Tuning a helical minibinder against a bacterial Dps protein

The target is a bacterial DNA starvation/stationary phase protection protein, or Dps, from a family known for storing iron and shielding DNA under stress. The site is a loop running from Lys102 to Val112, the helical residues just before it, and the acid-rich helix after it, from Asp116 to His127.

Target sequence: MTTQETIRSAAERRLSLRSDLSAADTQDIAAGLNRLLADTFTLYLKTKNFHWHLSGPHFRDYHLMLDDQAAALIAMTDPLAERVRKLGRTTLRSVGDISRRKSLLENEADYVEPFDMLAELQEDTRHFLAELRGVHGICSAAGDVASTSLIEVWIDEAETRIWFLYEAGRSTPLL

Starting binder, 81 residues: MPETLAEVFEELIRRAKEKNTPARKEAAKLLEQFRRNHGDKPPKEDLEILIRYLKRRKKNFKKEPDGIFEEIIRRLERFLR

Computed backbone of the complex, before any changes:
């Protein structure tokens, strides 16, 4: 057993809330949830970027699908951030915080083919799904059943988004 | 002594920035984003993801025979072997 808990700053002490989970467990869980939050915002913005810049013969279907997927992503942010706060920890405060913690790559290209947009989002969402499963394991090992319950819903939602991206992006031979 | 990934990334970013073309700007952005996000010792699967991103982004520059994306992809694939 360590002889010290992690030392918190004065600001963290003012924002703390005692938990029946250990200080080490809440630190690890909060770190995982904050990484997920950063990637959620990143994936939201990428999805909106592609939604805004779609063109071509599948425009309406892809435009509407990506709008729906972006809505699902932004809806996760408040539950993620507030779960961290309920654990007595602090969460992201800025675009800078998002940038420092995200693992997903952004796409600032002047033009992206619509099928490549879907392929990239599918890859990103599979990465995000792997992160969800990793953080779920951390929460489960600590007995944080409220966090596992939230993550289990988000896992199914991510698999739904992957499914739609896969089916919409299947190649059709040009004749 | 074998090169570290940090040394490989430094060289590739410098190489990408030797000319100011749209393809080289994009390649440098991808490499810089990845290094910032993953540090100097990413898992192998994260590098494989980066390579797939590079292959996809290369399609946006087919008319510009710069070769920078191919050069970066070959070097990273060689590092992973």
């Amino acid at each position: 057993m360590t002889t010290q808990e992690t030392i918190r700053s004065a600001a963290e002490r003012r924002l703390s809330l005692r938990s029946d989970l250990s200080a080490a467990d809440t630190q690890d869980i909060a770190a995982g949830l904050n990484r997920l939050l950063a990637d959620t915002f990143t994936l939201y913005l990428k999805t909106k970027n592609f939604h805004w810049h779609l063109s071509g013969p599948h425009f309406r279907d892809y435009h509407l699908m990506l709008d729906d997927q972006a809505a699902a992503l932004i809806a996760m942010t408040d539950p993620l951030a507030e779960r961290v706060r309920k654990l007595g920890r602090t969460t992201l405060r800025s675009v800078g915080d998002i940038s420092r913690r995200k693992s997903l790559l952004e796409n600032e290209a002047d033009y992206v083919e619509p099928f490549d947009m879907l392929a990239e989002l599918q890859e990103d969402t599979r990465h995000f799904l792997a992160e969800l499963r990793g953080v779920h394991g951390i929460c489960s090992a600590a007995g944080d059943v409220a966090s596992t319950s939230l993550i289990e819903v988000w896992i199914d939602e991510a698999e739904t988004r992957i499914w739609f991206l896969y089916e919409a992006g299947r190649s059709t031979p040009l004749l | 002594m074998p090169e570290t990934l940090a040394e490989v990334f430094e060289e590739l970013i410098r190489r990408a920035k030797e000319k100011n073309t749209p393809a080289r700007k994009e390649a440098a952005k991808l490499l810089e984003q990845f290094r910032r996000n993953h540090g100097d010792k990413p898992p192998k699967e994260d590098l494989e993801i980066l390579i797939r991103y590079l292959k996809r982004r290369k399609k946006n520059f087919k008319k510009e025979p710069d070769g920078i994306f191919e050069e970066i992809i070959r070097r990273l694939e060689r590092f992973l072997r």

All the structures and outcomes here are computed, and none has been measured. Each step makes one mutation in the binder and compares it with the parent, the best design so far. The starting design has no reliably modelled position on the target.

We begin with Q33E, in the binder's second helix, and the predicted effect is neutral. Glu33 is modelled forming a salt bridge to target Lys102, resting on Leu105 and hydrogen bonding to the backbone of Glu106. It also lies near the like charge of Glu106, which may cancel the gain. Gln33 stays.

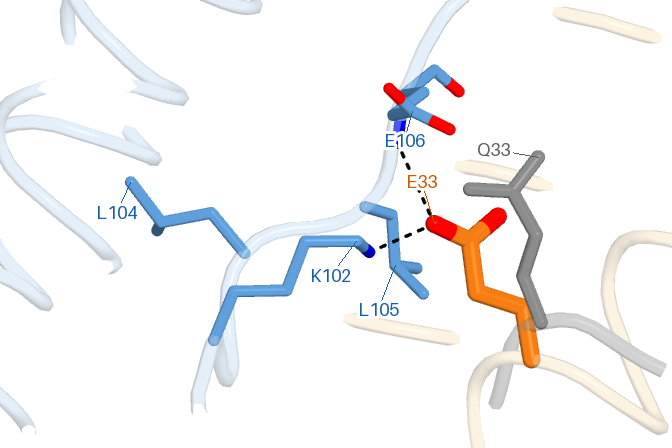
Q33E near target Lys102, Leu105 and Glu106, with the old side chain in gray, the new one in orange and target residues in blue. Each close-up shows one of several predicted models, with close polar atoms joined by dashes; some don't hold up in repeat predictions, and the text doesn't count them.

R56P, in the third helix, has a negative predicted effect and is dropped. Neither version docks convincingly, so contacts cannot explain it, though proline lacks a backbone amide hydrogen and may disrupt the helix.

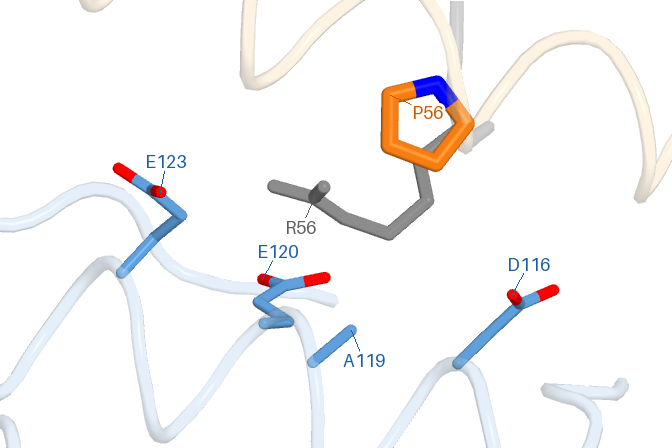
R56P with target Asp116, Ala119, Glu120 and Glu123.

For I49V, also in the third helix, the prediction is essentially unchanged. Trimming one carbon from the side chain leaves the binder's placement just as uncertain, and the parent stands.

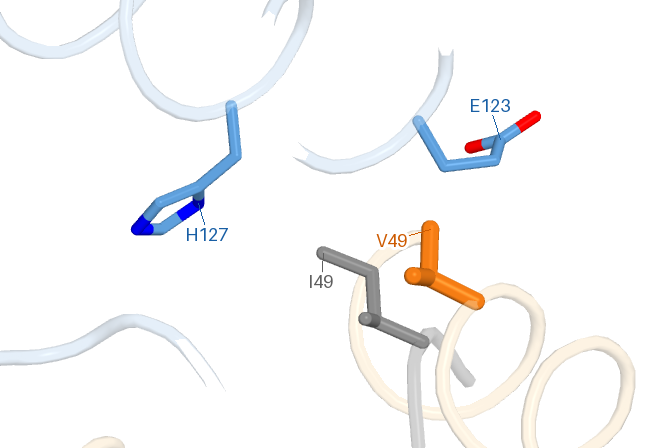
I49V with target Glu123 and His127.

K29E reverses a charge in the second helix, with a neutral predicted effect. The new glutamate lies near target Glu108, an unfavorable pairing, but the parent may have no settled interface to lose. Lys29 remains.

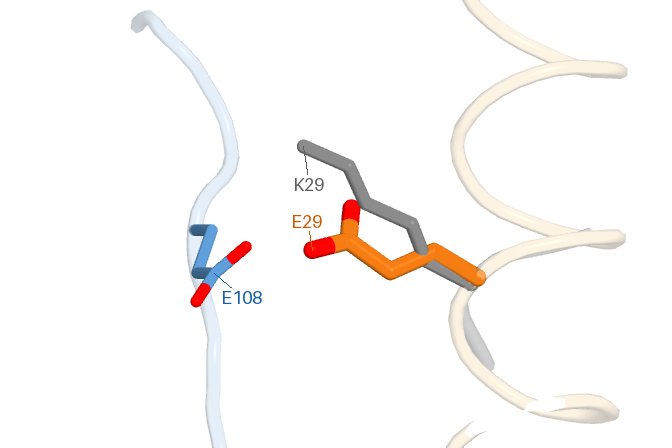
K29E beside target Glu108.

A turn earlier, E26F comes out negative in the prediction and is discarded. The phenylalanine replaces a charge with a greasy ring, but with no dependable complex before or after, the cause is unclear.

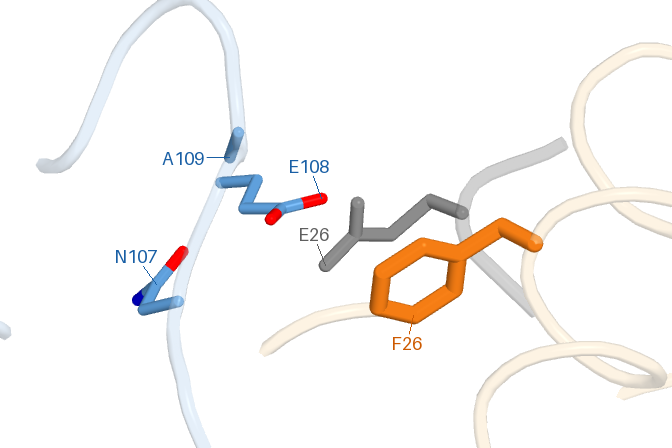
E26F with target Asn107, Glu108 and Ala109.

D46G removes a side chain from the third helix and makes no real predicted difference. The docking remains unresolved, and Asp46 is retained.

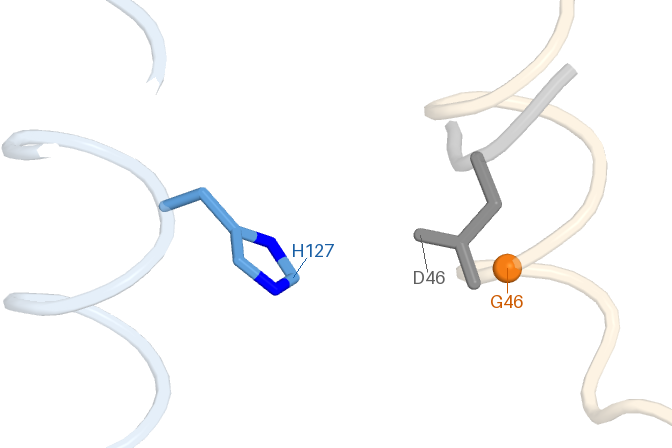
D46G and target His127.

The predicted effect of L30K, in the second helix, is negative. There are no trustworthy contacts to compare; a charge here may disturb the packing of the binder's own helices. Leu30 stays.

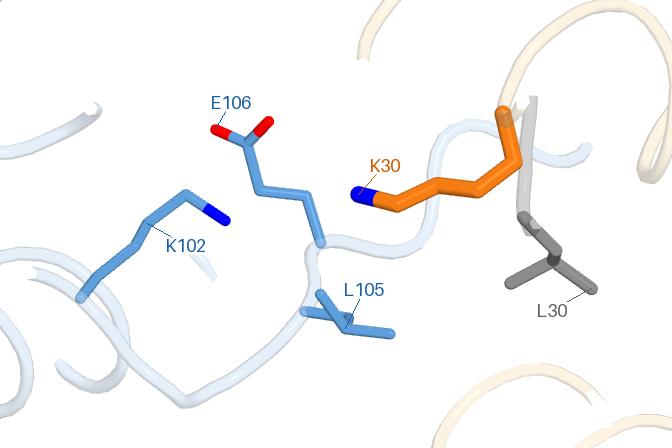
L30K with target Lys102, Leu105 and Glu106.

With I49Y, the predicted effect is strongly positive. The binder now has a defined placement, with Tyr49 lying against target Leu104, Leu105 and His127 and hydrogen bonding to Asp124 and the Leu105 backbone. Tyrosine probably supplies the reach and polar tip that isoleucine and valine lack, bridging the target's loop and helix. This becomes the parent.

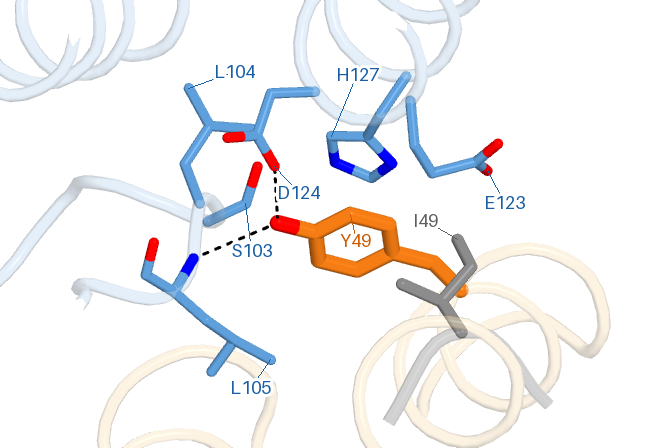
I49Y among target Leu104, Leu105, Asp124 and His127.

R56I has a positive predicted effect and is carried forward. Arg56 lay against target Ala119, Glu120 and Glu123 without forming a salt bridge, and Ile56 covers the same residues. The patch seems to reward compact nonpolar packing, provided the side chain, unlike proline, is tolerated in a helix. Elsewhere, binder Asn60 gains a hydrogen bond to target Asn107, while Tyr49 slips off the target's Leu104.

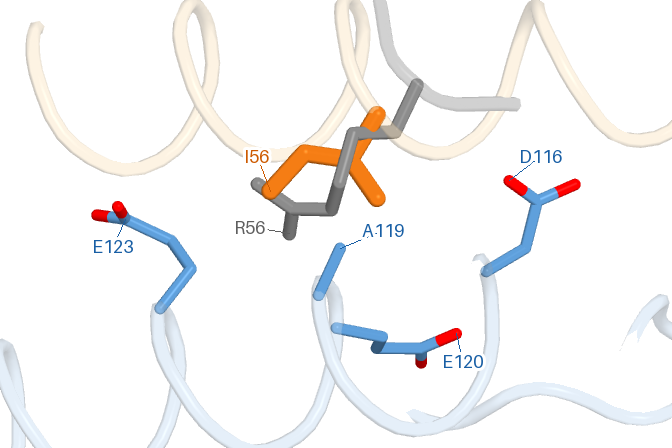
R56I against target Ala119, Glu120 and Glu123.

K29R keeps the charge, and its predicted effect is positive. Lys29 already formed a salt bridge with target Glu108. Arg29 preserves it, packs against that residue and adds a hydrogen bond to the Glu106 backbone, plausibly because its broad guanidinium group can serve two partners. Binder Gln33 also switches its hydrogen bond from target Lys102 to Glu106. Arg29 joins the parent.

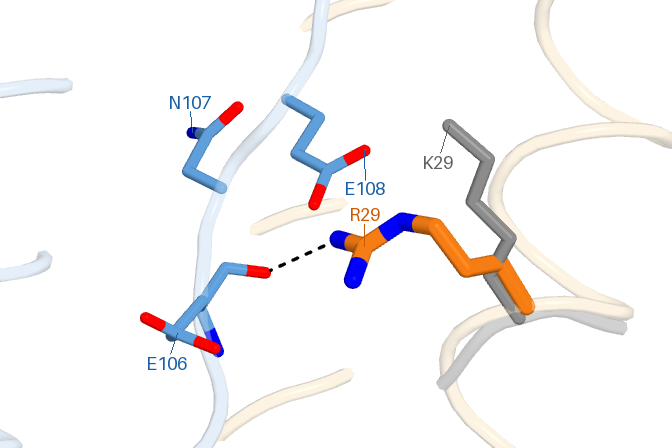
K29R with target Glu106, Asn107 and Glu108.

E77K, in the fourth helix, is negative in the prediction and is not kept. Neither side chain touches the target consistently, so the effect is presumably indirect. Binder Glu26 loses its hydrogen bond to the target's Glu108 backbone, and Arg29 loses its salt bridge. Binder Gln33 returns to target Lys102, and binder Lys59 meets target Asp116.

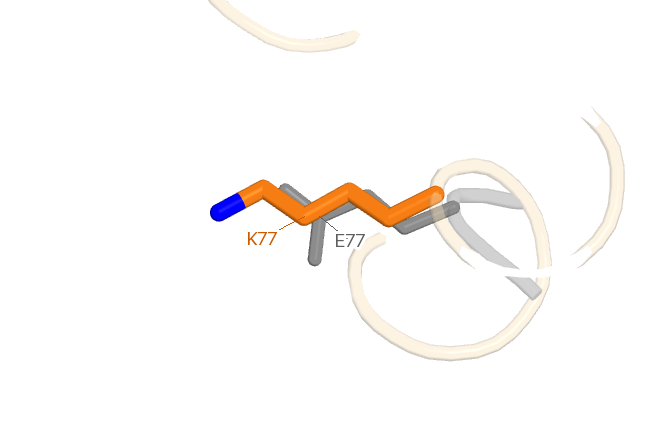
E77K, with no target residue close enough to be drawn.

Y53H, in the third helix, has a neutral predicted effect. Tyr53 packed on target Leu105 and Glu120, hydrogen bonding to Glu120 and the Glu106 backbone. His53 keeps the packing, extends it to Glu123 and bonds to Asp124 instead. Binder Glu26, Arg29 and Gln33 each give up a hydrogen bond to the loop, while new contacts appear, including binder Leu30 on target Leu105. It looks like an even trade, and Tyr53 stays.

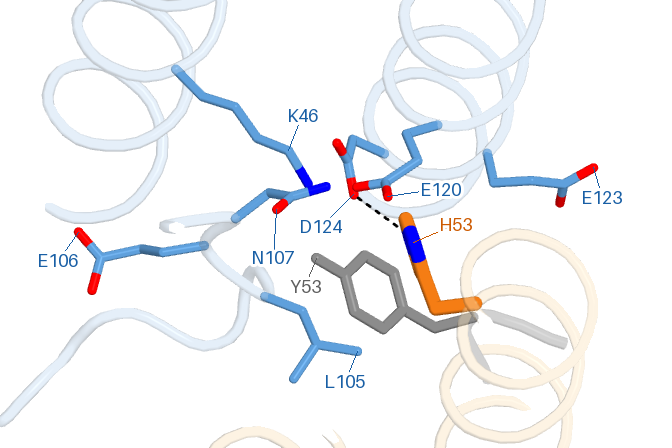
Y53H with target Leu105, Glu106, Glu120, Glu123 and Asp124.

At the far end of the second helix's contact surface, N37I has a strongly negative predicted effect. Asn37 hydrogen bonded to target Lys102 and the Ser99 backbone, whereas isoleucine can only lean on Lys102 and Ser103. Binder Glu26, Gln33 and Asn60 lose contacts too, suggesting that the amide helps hold the whole binder in register. The parent is unchanged.

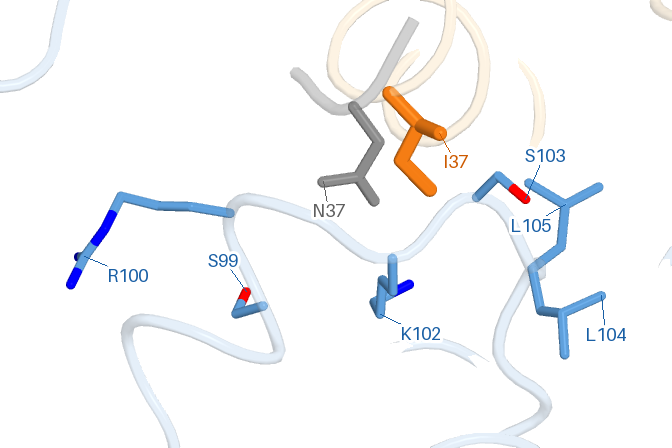
N37I with target Ser99, Lys102 and Ser103.

For N60L, in the third helix, the predicted effect is sharply negative. Asn60 bonded to target Asn107 and packed on Val112; leucine packs on Ala109 and Val112 but cannot make the bond. Binder Glu26 and Arg29 also let go of target Glu108, and a new salt bridge from binder Lys59 to target Asp116 does not compensate. The polar link apparently matters more than added nonpolar contact, and Asn60 is retained.

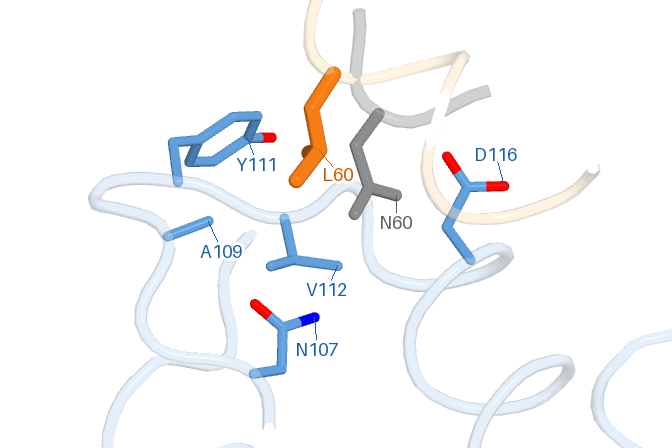
N60L with target Asn107, Ala109 and Val112.

R52L, two turns back, carries a large negative predicted effect and is set aside. Arg52 lay along target Glu123 and formed a salt bridge with it, while leucine only grazes it. Binder Glu26 and Arg29 lose loop contacts, despite gains elsewhere such as binder Tyr53 bonding to target Lys46. Unlike the arginine at 56, this one was using its charge, which likely explains the contrast.

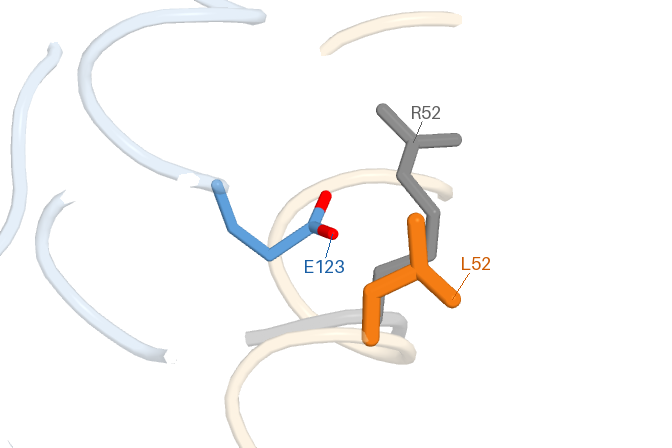
R52L beside target Glu123.

R36Q, in the second helix, leaves the prediction about level. Arg36 hydrogen bonded to target Ser99 and glutamine makes no lasting contact, so that bond appears dispensable. Arg36 stays.

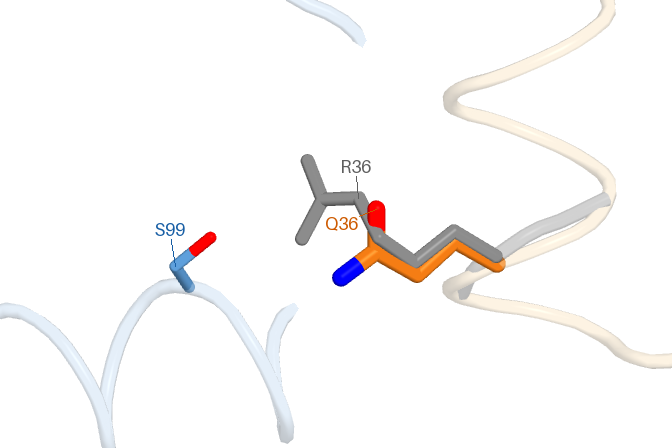
R36Q near target Ser99.

The best design is therefore I49Y/R56I/K29R, with a confidently modelled interface and a strongly positive predicted effect relative to the start.

Final sequence: MPETLAEVFEELIRRAKEKNTPARKEAARLLEQFRRNHGDKPPKEDLEYLIRYLKIRKKNFKKEPDGIFEEIIRRLERFLR

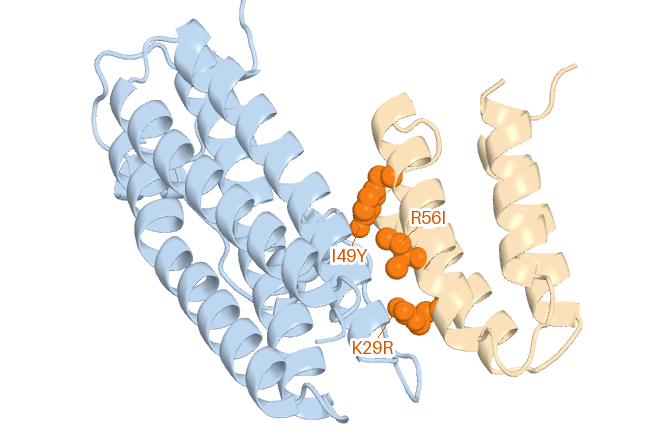
The final complex, with the target in pale blue, the binder in pale orange and the side chains that differ from the start as orange spheres.

The predictions favor a binder that holds the target's loop and acidic helix together. On the binder's third helix, they favor tyrosine at 49 against target Leu105 and His127, a ring with a polar group at 53, and a compact hydrophobe at 56 over target Ala119. Positive charge is favored where it finds a partner: binder Arg52 with target Glu123, and binder Arg29 with target Glu108. The loop calls for hydrogen bonds, from binder Asn37 to target Ser99 and Lys102, and from binder Asn60 to target Asn107, with binder Gln33 and Arg57 also reaching the target's Glu106 backbone. The predictions argue against hydrophobic replacements at binder positions 37, 52 and 60, proline at 56, phenylalanine at 26, and lysine at 30 or 77.